User: What surface does this antibody Fv cover on its target, a bacterial CSD domain-containing protein?

Target: MYGLLAIFWSLGFLSIIGYVYGRKIKRNFRGETGTIKWFDPSKGYGFLIRDKGGDLFVHLRSVQSQDRRKLKENTRVRFSVENTEKGPQAENIKII

Starting design: VH: EVQLVESGGGLVQPGKSLKLSCEASGFTVGSSFMHWVRQAPGRGLESVAYISNDSSIIKYADAVKGRFTVSRDNAKNLLFLQMNILKSEDTAMYYCARLHLPRNYWGQGTMVTVSS VL: DIQMTQSPSSLPASLGDRVTINCQASQDIGLNLNWYQQKPGKAPKLLIYYASFLADGVPSRFSGSGSGRDSSFTISSLESEDIGSYYCQQTFTFLYTFGPGTKLEIK

Predicted structure:
């Protein structure tokens, strides 16, 4: 009886740890999220708003070609931030 | 063509409540991140509250936290600011605003005066 | 919250002058800075966004520059219609915050 209870407690504790690490790793690995507020493929750029706040420049080249016409106002995206010579920009933009 | 119209301002005594409304036309408020910004007479601009398009993210200035509540009714194209426990330092012109790039939309404001 | 400062607080200038207003943030905000003009009795008007982009319909005599903690706003040749108050605003994180303002006056 006590052996089964200890096993159950251990599995519950490991499950909590796995959940916490899983969320932390998933968040760090997937980059940051935000919302497209304006994007014009003919001009070659636009802006998104990060979930924490702040506008971020979006260059056409940072968007996969199949997604470029899908980036409309309020499109949800995942991205990383790269500091360039012209300032921070969104990179590796993926629609989510 | 785009308009934001604030209403509900007025003269109130300290400790009382007011509810401000903002009606949008010429655009869909439900697709917009919205802000309340105030300006005391002769003073600068001060952000009061922010609400995301689906109300999932809401932020307040420290000076109003716990007293003010921002909300929206996207079906009616309305934004609200419930102001409780009003103080004399809340006296200001209150603007609702859509602060998206590349264009901002601002209302003309509604005046709130808190005085005994 | 990110604290914003501006200098000068009051700026008397003559028509045709080159005018510069400075803005400082309490932390690195990258290019997340806007500039507004406000006329008495009116809502603010966006002039410059993302540090240096000129808003639609804004005359080219207005410009912005800077990044990180320090930004500046310039009117290359002051005109009488430029009288008013000018505000910087950080847009790096919610809640967005404004500078205290600069009152531009014609001497």
């Amino acid at each position: 009886m006590y052996g089964l209870l200890a096993i159950f407690w251990s599995l519950g504790f490991l499950s909590i740890i796995g959940y916490v690490y899983g969320r932390k790793i998933k968040r760090n690995f997937r980059g940051e999220t935000g919302t497209i507020k304006w994007f014009d493929p003919s001009k070659g750029y636009g802006f998104l708003i990060r979930d924490k706040g702040g506008d971020l420049f979006v260059h056409l080249r940072s968007v996969q070609s199949q997604d470029r016409r899908k980036l409309k106002e309020n499109t949800r995206v995942r991205f990383s931030v790269e500091n360039t010579e012209k300032g921070p920009q969104a990179e590796n933009i993926k629609i989510i | 063509e785009v308009q934001l119209v604030e209403s509900g301002g007025g003269l109130v005594q300290p400790g009382k409540s007011l509810k401000l409304s903002c009606e949008a036309s010429g655009f869909t408020v439900g697709s917009s991140f919205m802000h309340w910004v105030r300006q005391a007479p002769g003073r600068g601009l001060e952000s009061v509250a922010y609400i995301s398009n689906d109300s999932s993210i809401i932020k307040y200035a420290d000076a109003v936290k716990g007293r003010f509540t921002v909300s929206r009714d996207n079906a009616k194209n309305l934004l609200f600011l419930q102001m409780n426990i009003l103080k004399s330092e809340d006296t200001a012109m209150y603007y609702c605003a859509r602060l998206h790039l590349p264009r901002n939309y601002w209302g003309q404001g509604t005046m709130v005066t808190v005085s005994s | 919250d990110i604290q914003m400062t501006q200098s000068p607080s009051s700026l008397p200038a003559s028509l045709g002058d080159r005018v510069t207003i400075n803005c400082q943030a309490s932390q690195d905000i990258g290019l997340n800075l806007n500039w507004y003009q406000q006329k008495p009795g009116k809502a603010p008007k966006l002039l410059i966004y993302y540090a240096s982009f000129l808003a639609d319909g804004v005359p080219s005599r207005f410009s912005g520059s800077g990044s990180g903690r320090d930004s500046s706003f310039t009117i290359s040749s002051l005109e009488s219609e430029d009288i008013g108050s000018y505000y910087c605003q950080q847009t790096f994180t919610f809640l967005y915050t404004f500078g205290p303002g600069t009152k531009l006056e014609i001497k």

Advisor: Mostly strands, with aromatic W38, Y45, F47 and F57 near charged K37, D55 and E73. All structures and outcomes here are computed, not measured. Numbering runs sequentially along each chain, not by an antibody scheme.

User: The first step is heavy-chain H100N/L101P with light-chain F92Y. H100 packs on target K37, L101 on target F47 and D55, and F92 grazes target G53 and G54. What happens?

Advisor: It ranks about the same, so the start remains the running best. P101 gains a backbone hydrogen bond to target W38, while light-chain Y50 loses one to target F57, perhaps an even trade.

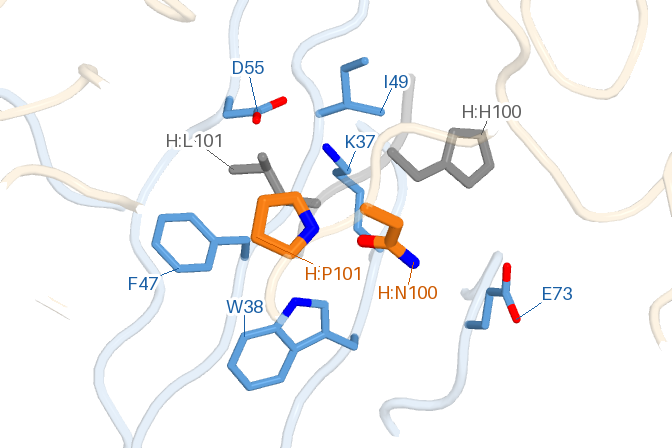
Heavy-chain H100N/L101P near target K37, W38 and F47, with old side chains gray, new ones orange and target residues blue. Dashes in these pictures mark polar contacts in a single prediction; the description keeps to bonds found in a majority of the models.

User: And light-chain Y50I/T93S/Y96F? Y50 packs on target F47, D55 and F57 and hydrogen-bonds to the F57 and P88 backbone; the others barely reach the target.

Advisor: Predicted binding is far weaker, with no reliable pose. Isoleucine lacks both ring and hydroxyl, a plausible cause.

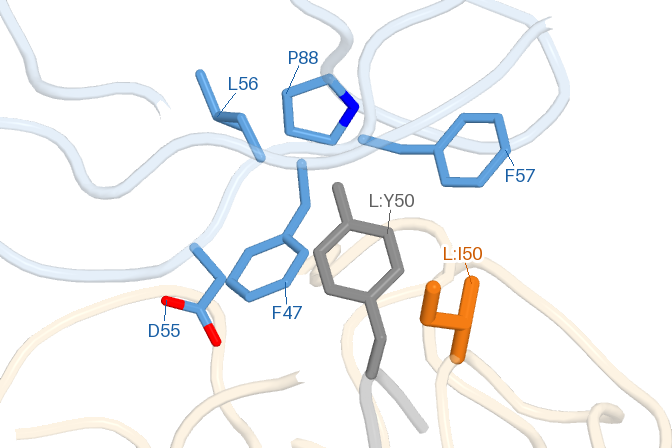
Light-chain Y50I near target F47, F57 and P88.

User: Light-chain Y50N/T93Y/F94I also replaces F94, which rests on target I49, K52 and G53. How does it fare?

Advisor: It ranks far lower and has no settled placement. Asparagine can hydrogen-bond but is probably too short to replace tyrosine.

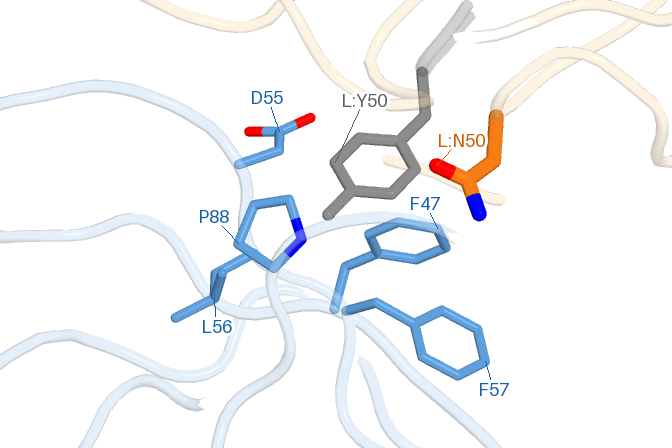
Light-chain Y50N near target F47, F57 and P88.

User: What about heavy-chain L101N with light-chain Y50E/F53W? F53 lies against target Y45, F47 and F57.

Advisor: This is expected to reduce affinity sharply, and the pose is uncertain. All three original residues touch target F47, where polar replacements may fit poorly.

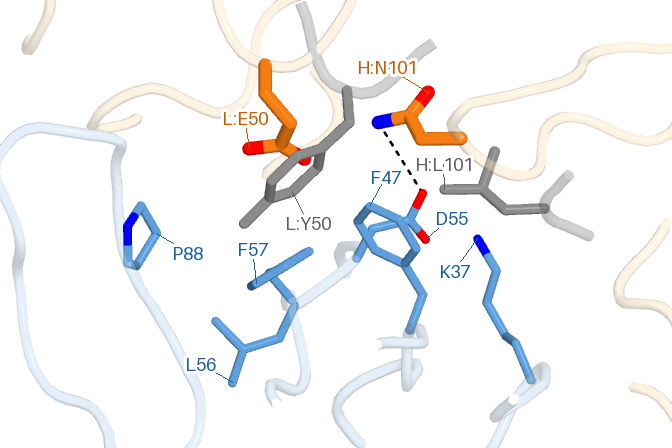
Light-chain Y50E and heavy-chain L101N near target F47 and D55.

User: Does light-chain Y50F/F53V/Y96Q, at the same aromatic patch, differ?

Advisor: It too ranks far lower, without a dependable pose. F50 keeps the ring, so the hydroxyl may matter, but the accompanying edits could equally be responsible.

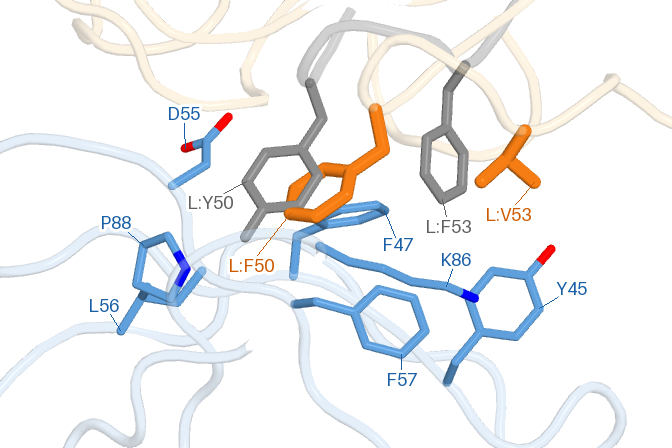
Light-chain Y50F/F53V near target Y45, F47 and F57.

User: Next comes heavy-chain N53S/L101M with light-chain Y49R. N53 brushes target N74, and Y49, like L101, packs on target F47.

Advisor: Predicted binding is much weaker. M101 packs on target W38 and F47, but S53 loses contact and R49 only skims target D55. Losing the ring against F47 may be the cost.

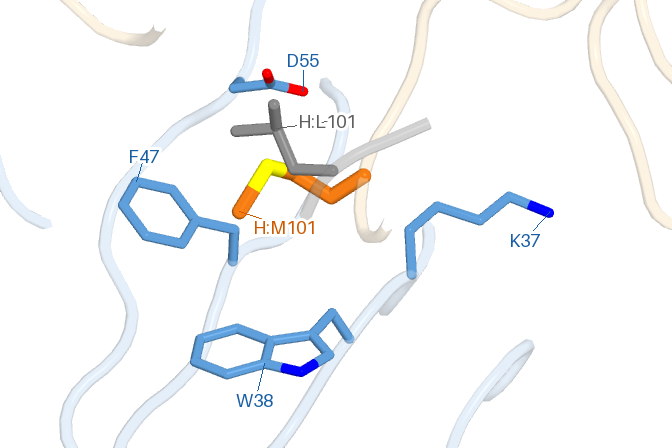
Heavy-chain L101M near target W38 and F47.

User: And light-chain Y50R/F92Y/Y96L, replacing the tyrosine on target F57 and two light contacts?

Advisor: It ranks far lower, with no trustworthy pose. Every Y50 replacement shares this fate, which implicates that position, though none comes alone.

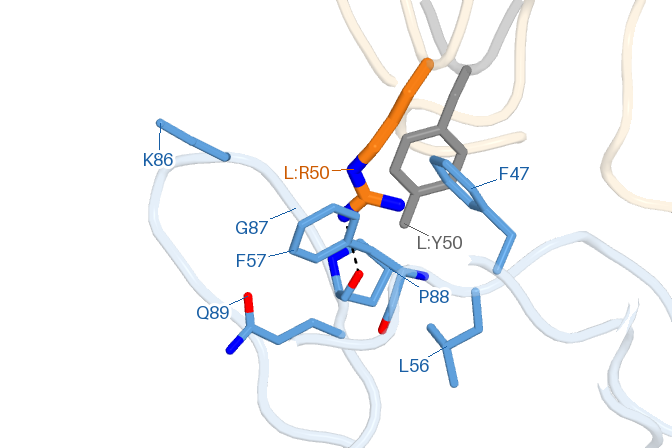
Light-chain Y50R near target F47, F57 and P88.

User: What of heavy-chain S31R/F33I/I57L? The S31 backbone hydrogen-bonds to target K37 and N74, F33 packs on target T35 and I49, and I57 grazes target D51.

Advisor: Expected affinity falls steeply and no clear pose emerges. Arginine near target K37 or the missing ring could be to blame.

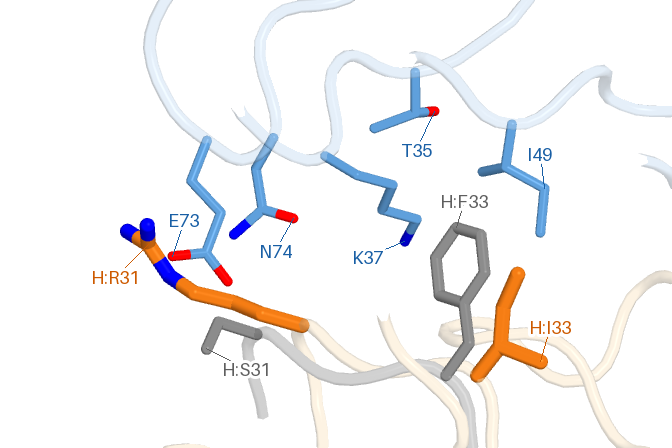
Heavy-chain S31R/F33I near target T35, K37 and I49.

User: Heavy-chain F33I/L101I with light-chain Y49I puts isoleucine at positions facing target I49 and F47. The result?

Advisor: Predicted binding is far weaker. I101 keeps leucine's contacts, but the binder's I33 and I49 lose steady contact, suggesting that isoleucine lacks the rings' reach.

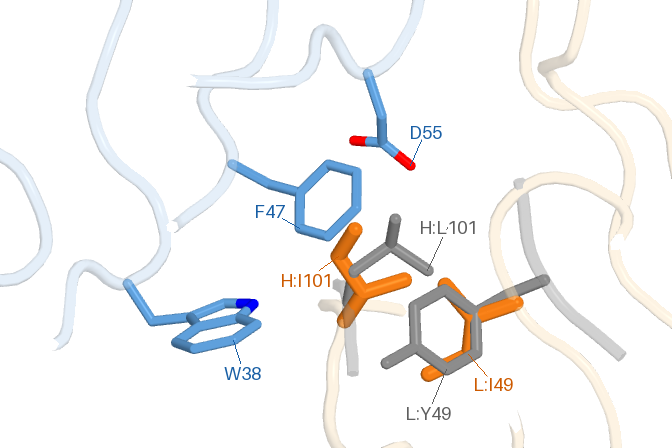
Heavy-chain L101I and light-chain Y49I near target F47 and D55.

User: How about heavy-chain N53K with light-chain T93G/F94H? N53 and T93 touch the target lightly, while F94 packs on target I49, K52 and G53.

Advisor: The design ranks far lower. With no reliable pose, contacts cannot explain it, though histidine is a more polar partner for target I49.

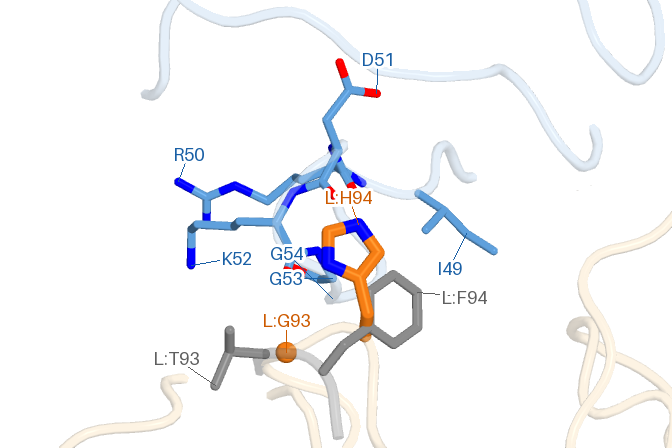
Light-chain T93G/F94H laid onto the earlier design's pose, near target I49, K52 and G53.

User: And light-chain G30E/F92Y/T93G? G30 has no steady contact, and the others skim target G53 and G54.

Advisor: Predicted binding is stronger, and all three edits enter the running best. E30 forms a salt bridge with target R50 and packs on target P88, Y92 makes a backbone-to-backbone hydrogen bond with target G54, and G93 makes no steady contact. The charge pair is a likely contributor, though it is not isolated.

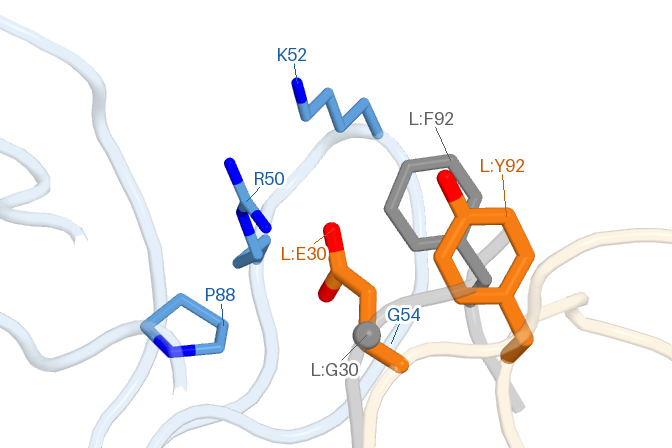
Light-chain G30E/F92Y near target R50, G54 and P88.

User: From there, what does heavy-chain S32Y/P102A with light-chain F94Y do? S32 has no steady contact, P102 packs on target W38, and F94 on target K52 and G53.

Advisor: It ranks lower. Y32 packs on target E73 and A102 still meets W38, but Y94 merely brushes target D51. Heavy-chain R98 loses its salt bridge to E73, possibly crowded out by Y32.

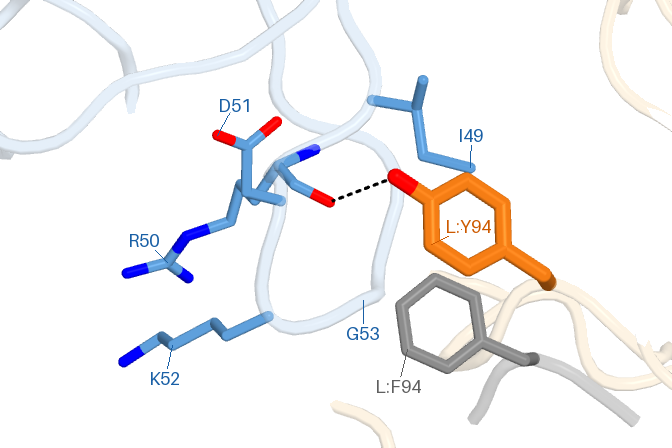
Light-chain F94Y near target D51, K52 and G53.

User: Then heavy-chain P102F with light-chain Y92N/F94D, which face target W38, G54 and K52 respectively?

Advisor: Predicted binding is much weaker. The pose shifts, F102 lands on target F57 and D94 loses contact, while N92 keeps the backbone bond. Added bulk at 102 and lost packing at 94 are both plausible causes.

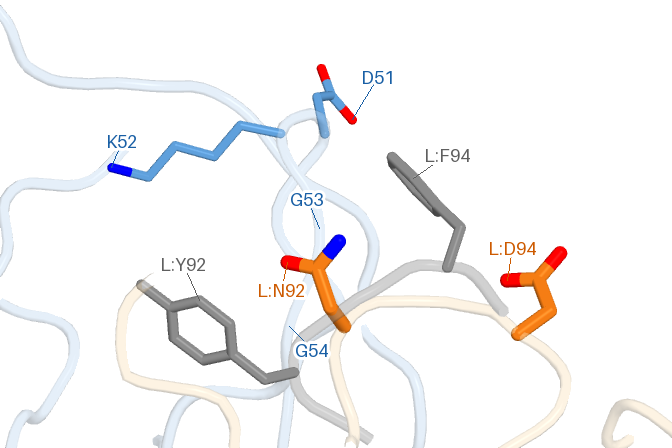
Light-chain Y92N/F94D near target K52, G53 and G54.

User: What about heavy-chain S31D/I57Q with light-chain E30R? S31 bonds to target N74, I57 grazes target D51, and E30 pairs with target R50.

Advisor: It ranks far lower. R30 sets a positive charge beside target R50, probably replacing attraction with repulsion. D31 also loses the hydrogen bond, and Q57 loses contact.

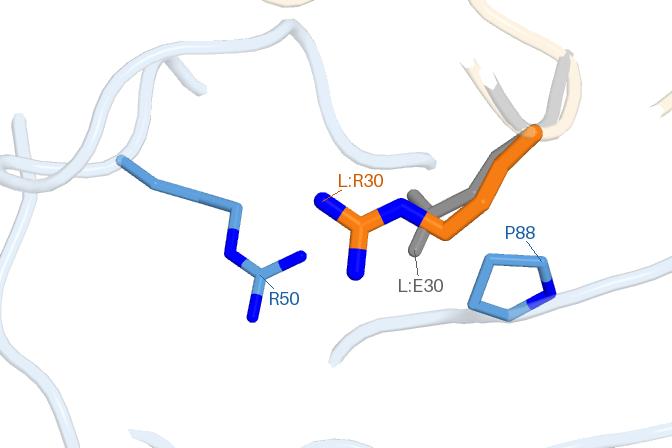
Light-chain E30R near target R50 and P88.

User: And heavy-chain L101N with light-chain F53Y/Y92S? L101 and F53 share target F47, and Y92 bonds to target G54.

Advisor: This is expected to reduce affinity greatly, and the pose is unresolved. Added polarity around F47 may be the problem.

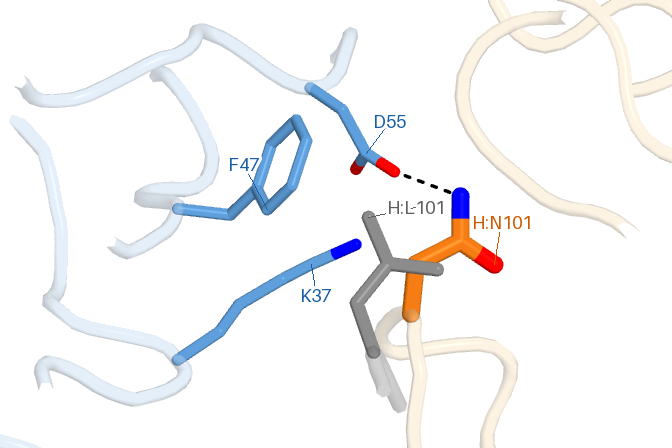
Heavy-chain L101N near target F47 and D55.

User: How does heavy-chain S55T/H100N/L101P fare? S55 has no steady contact, H100 packs on target K37, and L101 on target F47 and D55.

Advisor: It ranks higher and becomes the running best. N100 hydrogen-bonds to the target K37 backbone, the P101 backbone to target W38, and heavy-chain N53 to target N74; T55 stays clear. Proline may hold the loop in a suitable shape. The same H100N/L101P pair brings no gain in the first step, so context seems to matter.

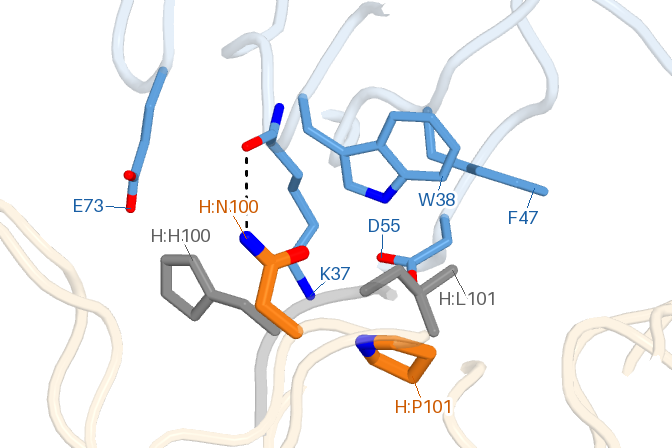
Heavy-chain H100N/L101P near target K37, W38 and F47.

User: What about heavy-chain R103N with light-chain F53I/F94I? R103 grazes target W38, F53 covers target Y45, F47 and F57, and F94 target I49, K52 and G53.

Advisor: Predicted binding is weaker. N103 loses contact, I53 keeps only F47, and I94 barely reaches the target, suggesting that broad rings cover these surfaces better.

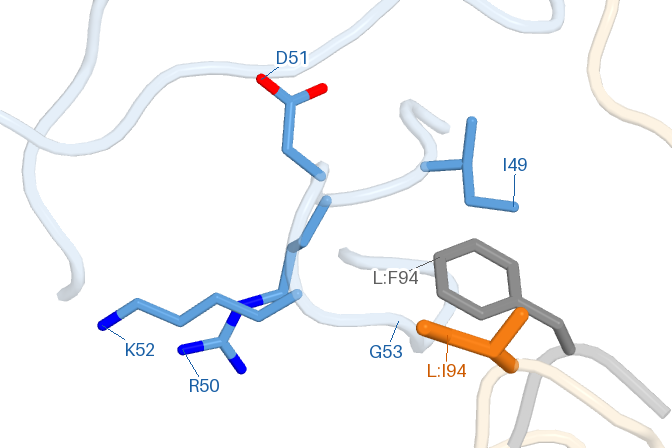
Light-chain F94I near target I49, K52 and G53.

User: And heavy-chain I57R/R103Y with light-chain Y96T? I57 and R103 brush target D51 and W38, while Y96 now hydrogen-bonds to target K37.

Advisor: The rank is essentially unchanged, so the running best stays. R57 bonds to the D51 backbone and Y103 packs on W38, perhaps offsetting the bond that T96 loses.

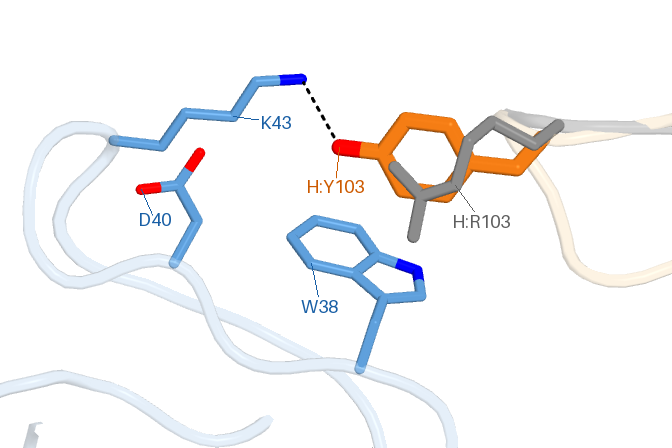
Heavy-chain R103Y near target W38, D40 and K43.

User: Which design is best overall?

Advisor: The one carrying heavy-chain S55T/H100N/L101P and light-chain G30E/F92Y/T93G. It ranks far higher than the start, with a confidently predicted interface.

Final design: VH: EVQLVESGGGLVQPGKSLKLSCEASGFTVGSSFMHWVRQAPGRGLESVAYISNDTSIIKYADAVKGRFTVSRDNAKNLLFLQMNILKSEDTAMYYCARLNPPRNYWGQGTMVTVSS VL: DIQMTQSPSSLPASLGDRVTINCQASQDIELNLNWYQQKPGKAPKLLIYYASFLADGVPSRFSGSGSGRDSSFTISSLESEDIGSYYCQQTYGFLYTFGPGTKLEIK

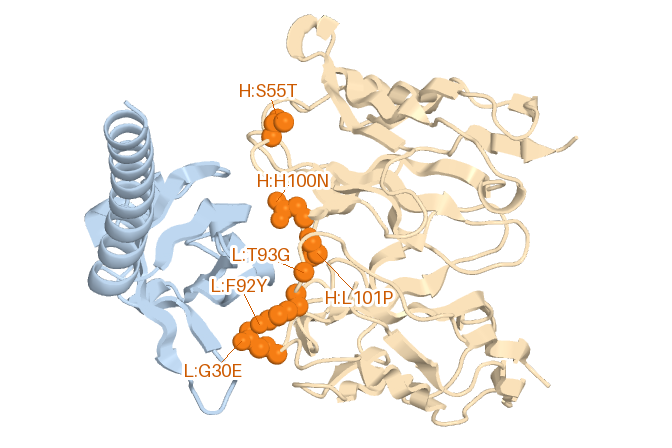
The final complex, with the target pale blue, the binder pale orange and changed side chains as orange spheres.

User: What does this target want from a binder?

Advisor: The predictions favor aromatic rings at light-chain Y49, Y50 and F53 over target Y45, F47 and F57, with Y50 also hydrogen-bonding to the target backbone. Light-chain F94 and heavy-chain F33 supply rings beside target I49.

Around these they favor complementary charges: light-chain E30 with target R50, light-chain D56 with target K43, and heavy-chain R98 with target E73. Compact heavy-chain N100, P101 and P102 suit target K37 and W38, while heavy-chain S31 and N53 hydrogen-bond to target N74.

They disfavor replacing light-chain Y50, shrinking the other rings, or placing a positive charge beside target R50. Since every step combines edits, each single-position preference remains an inference.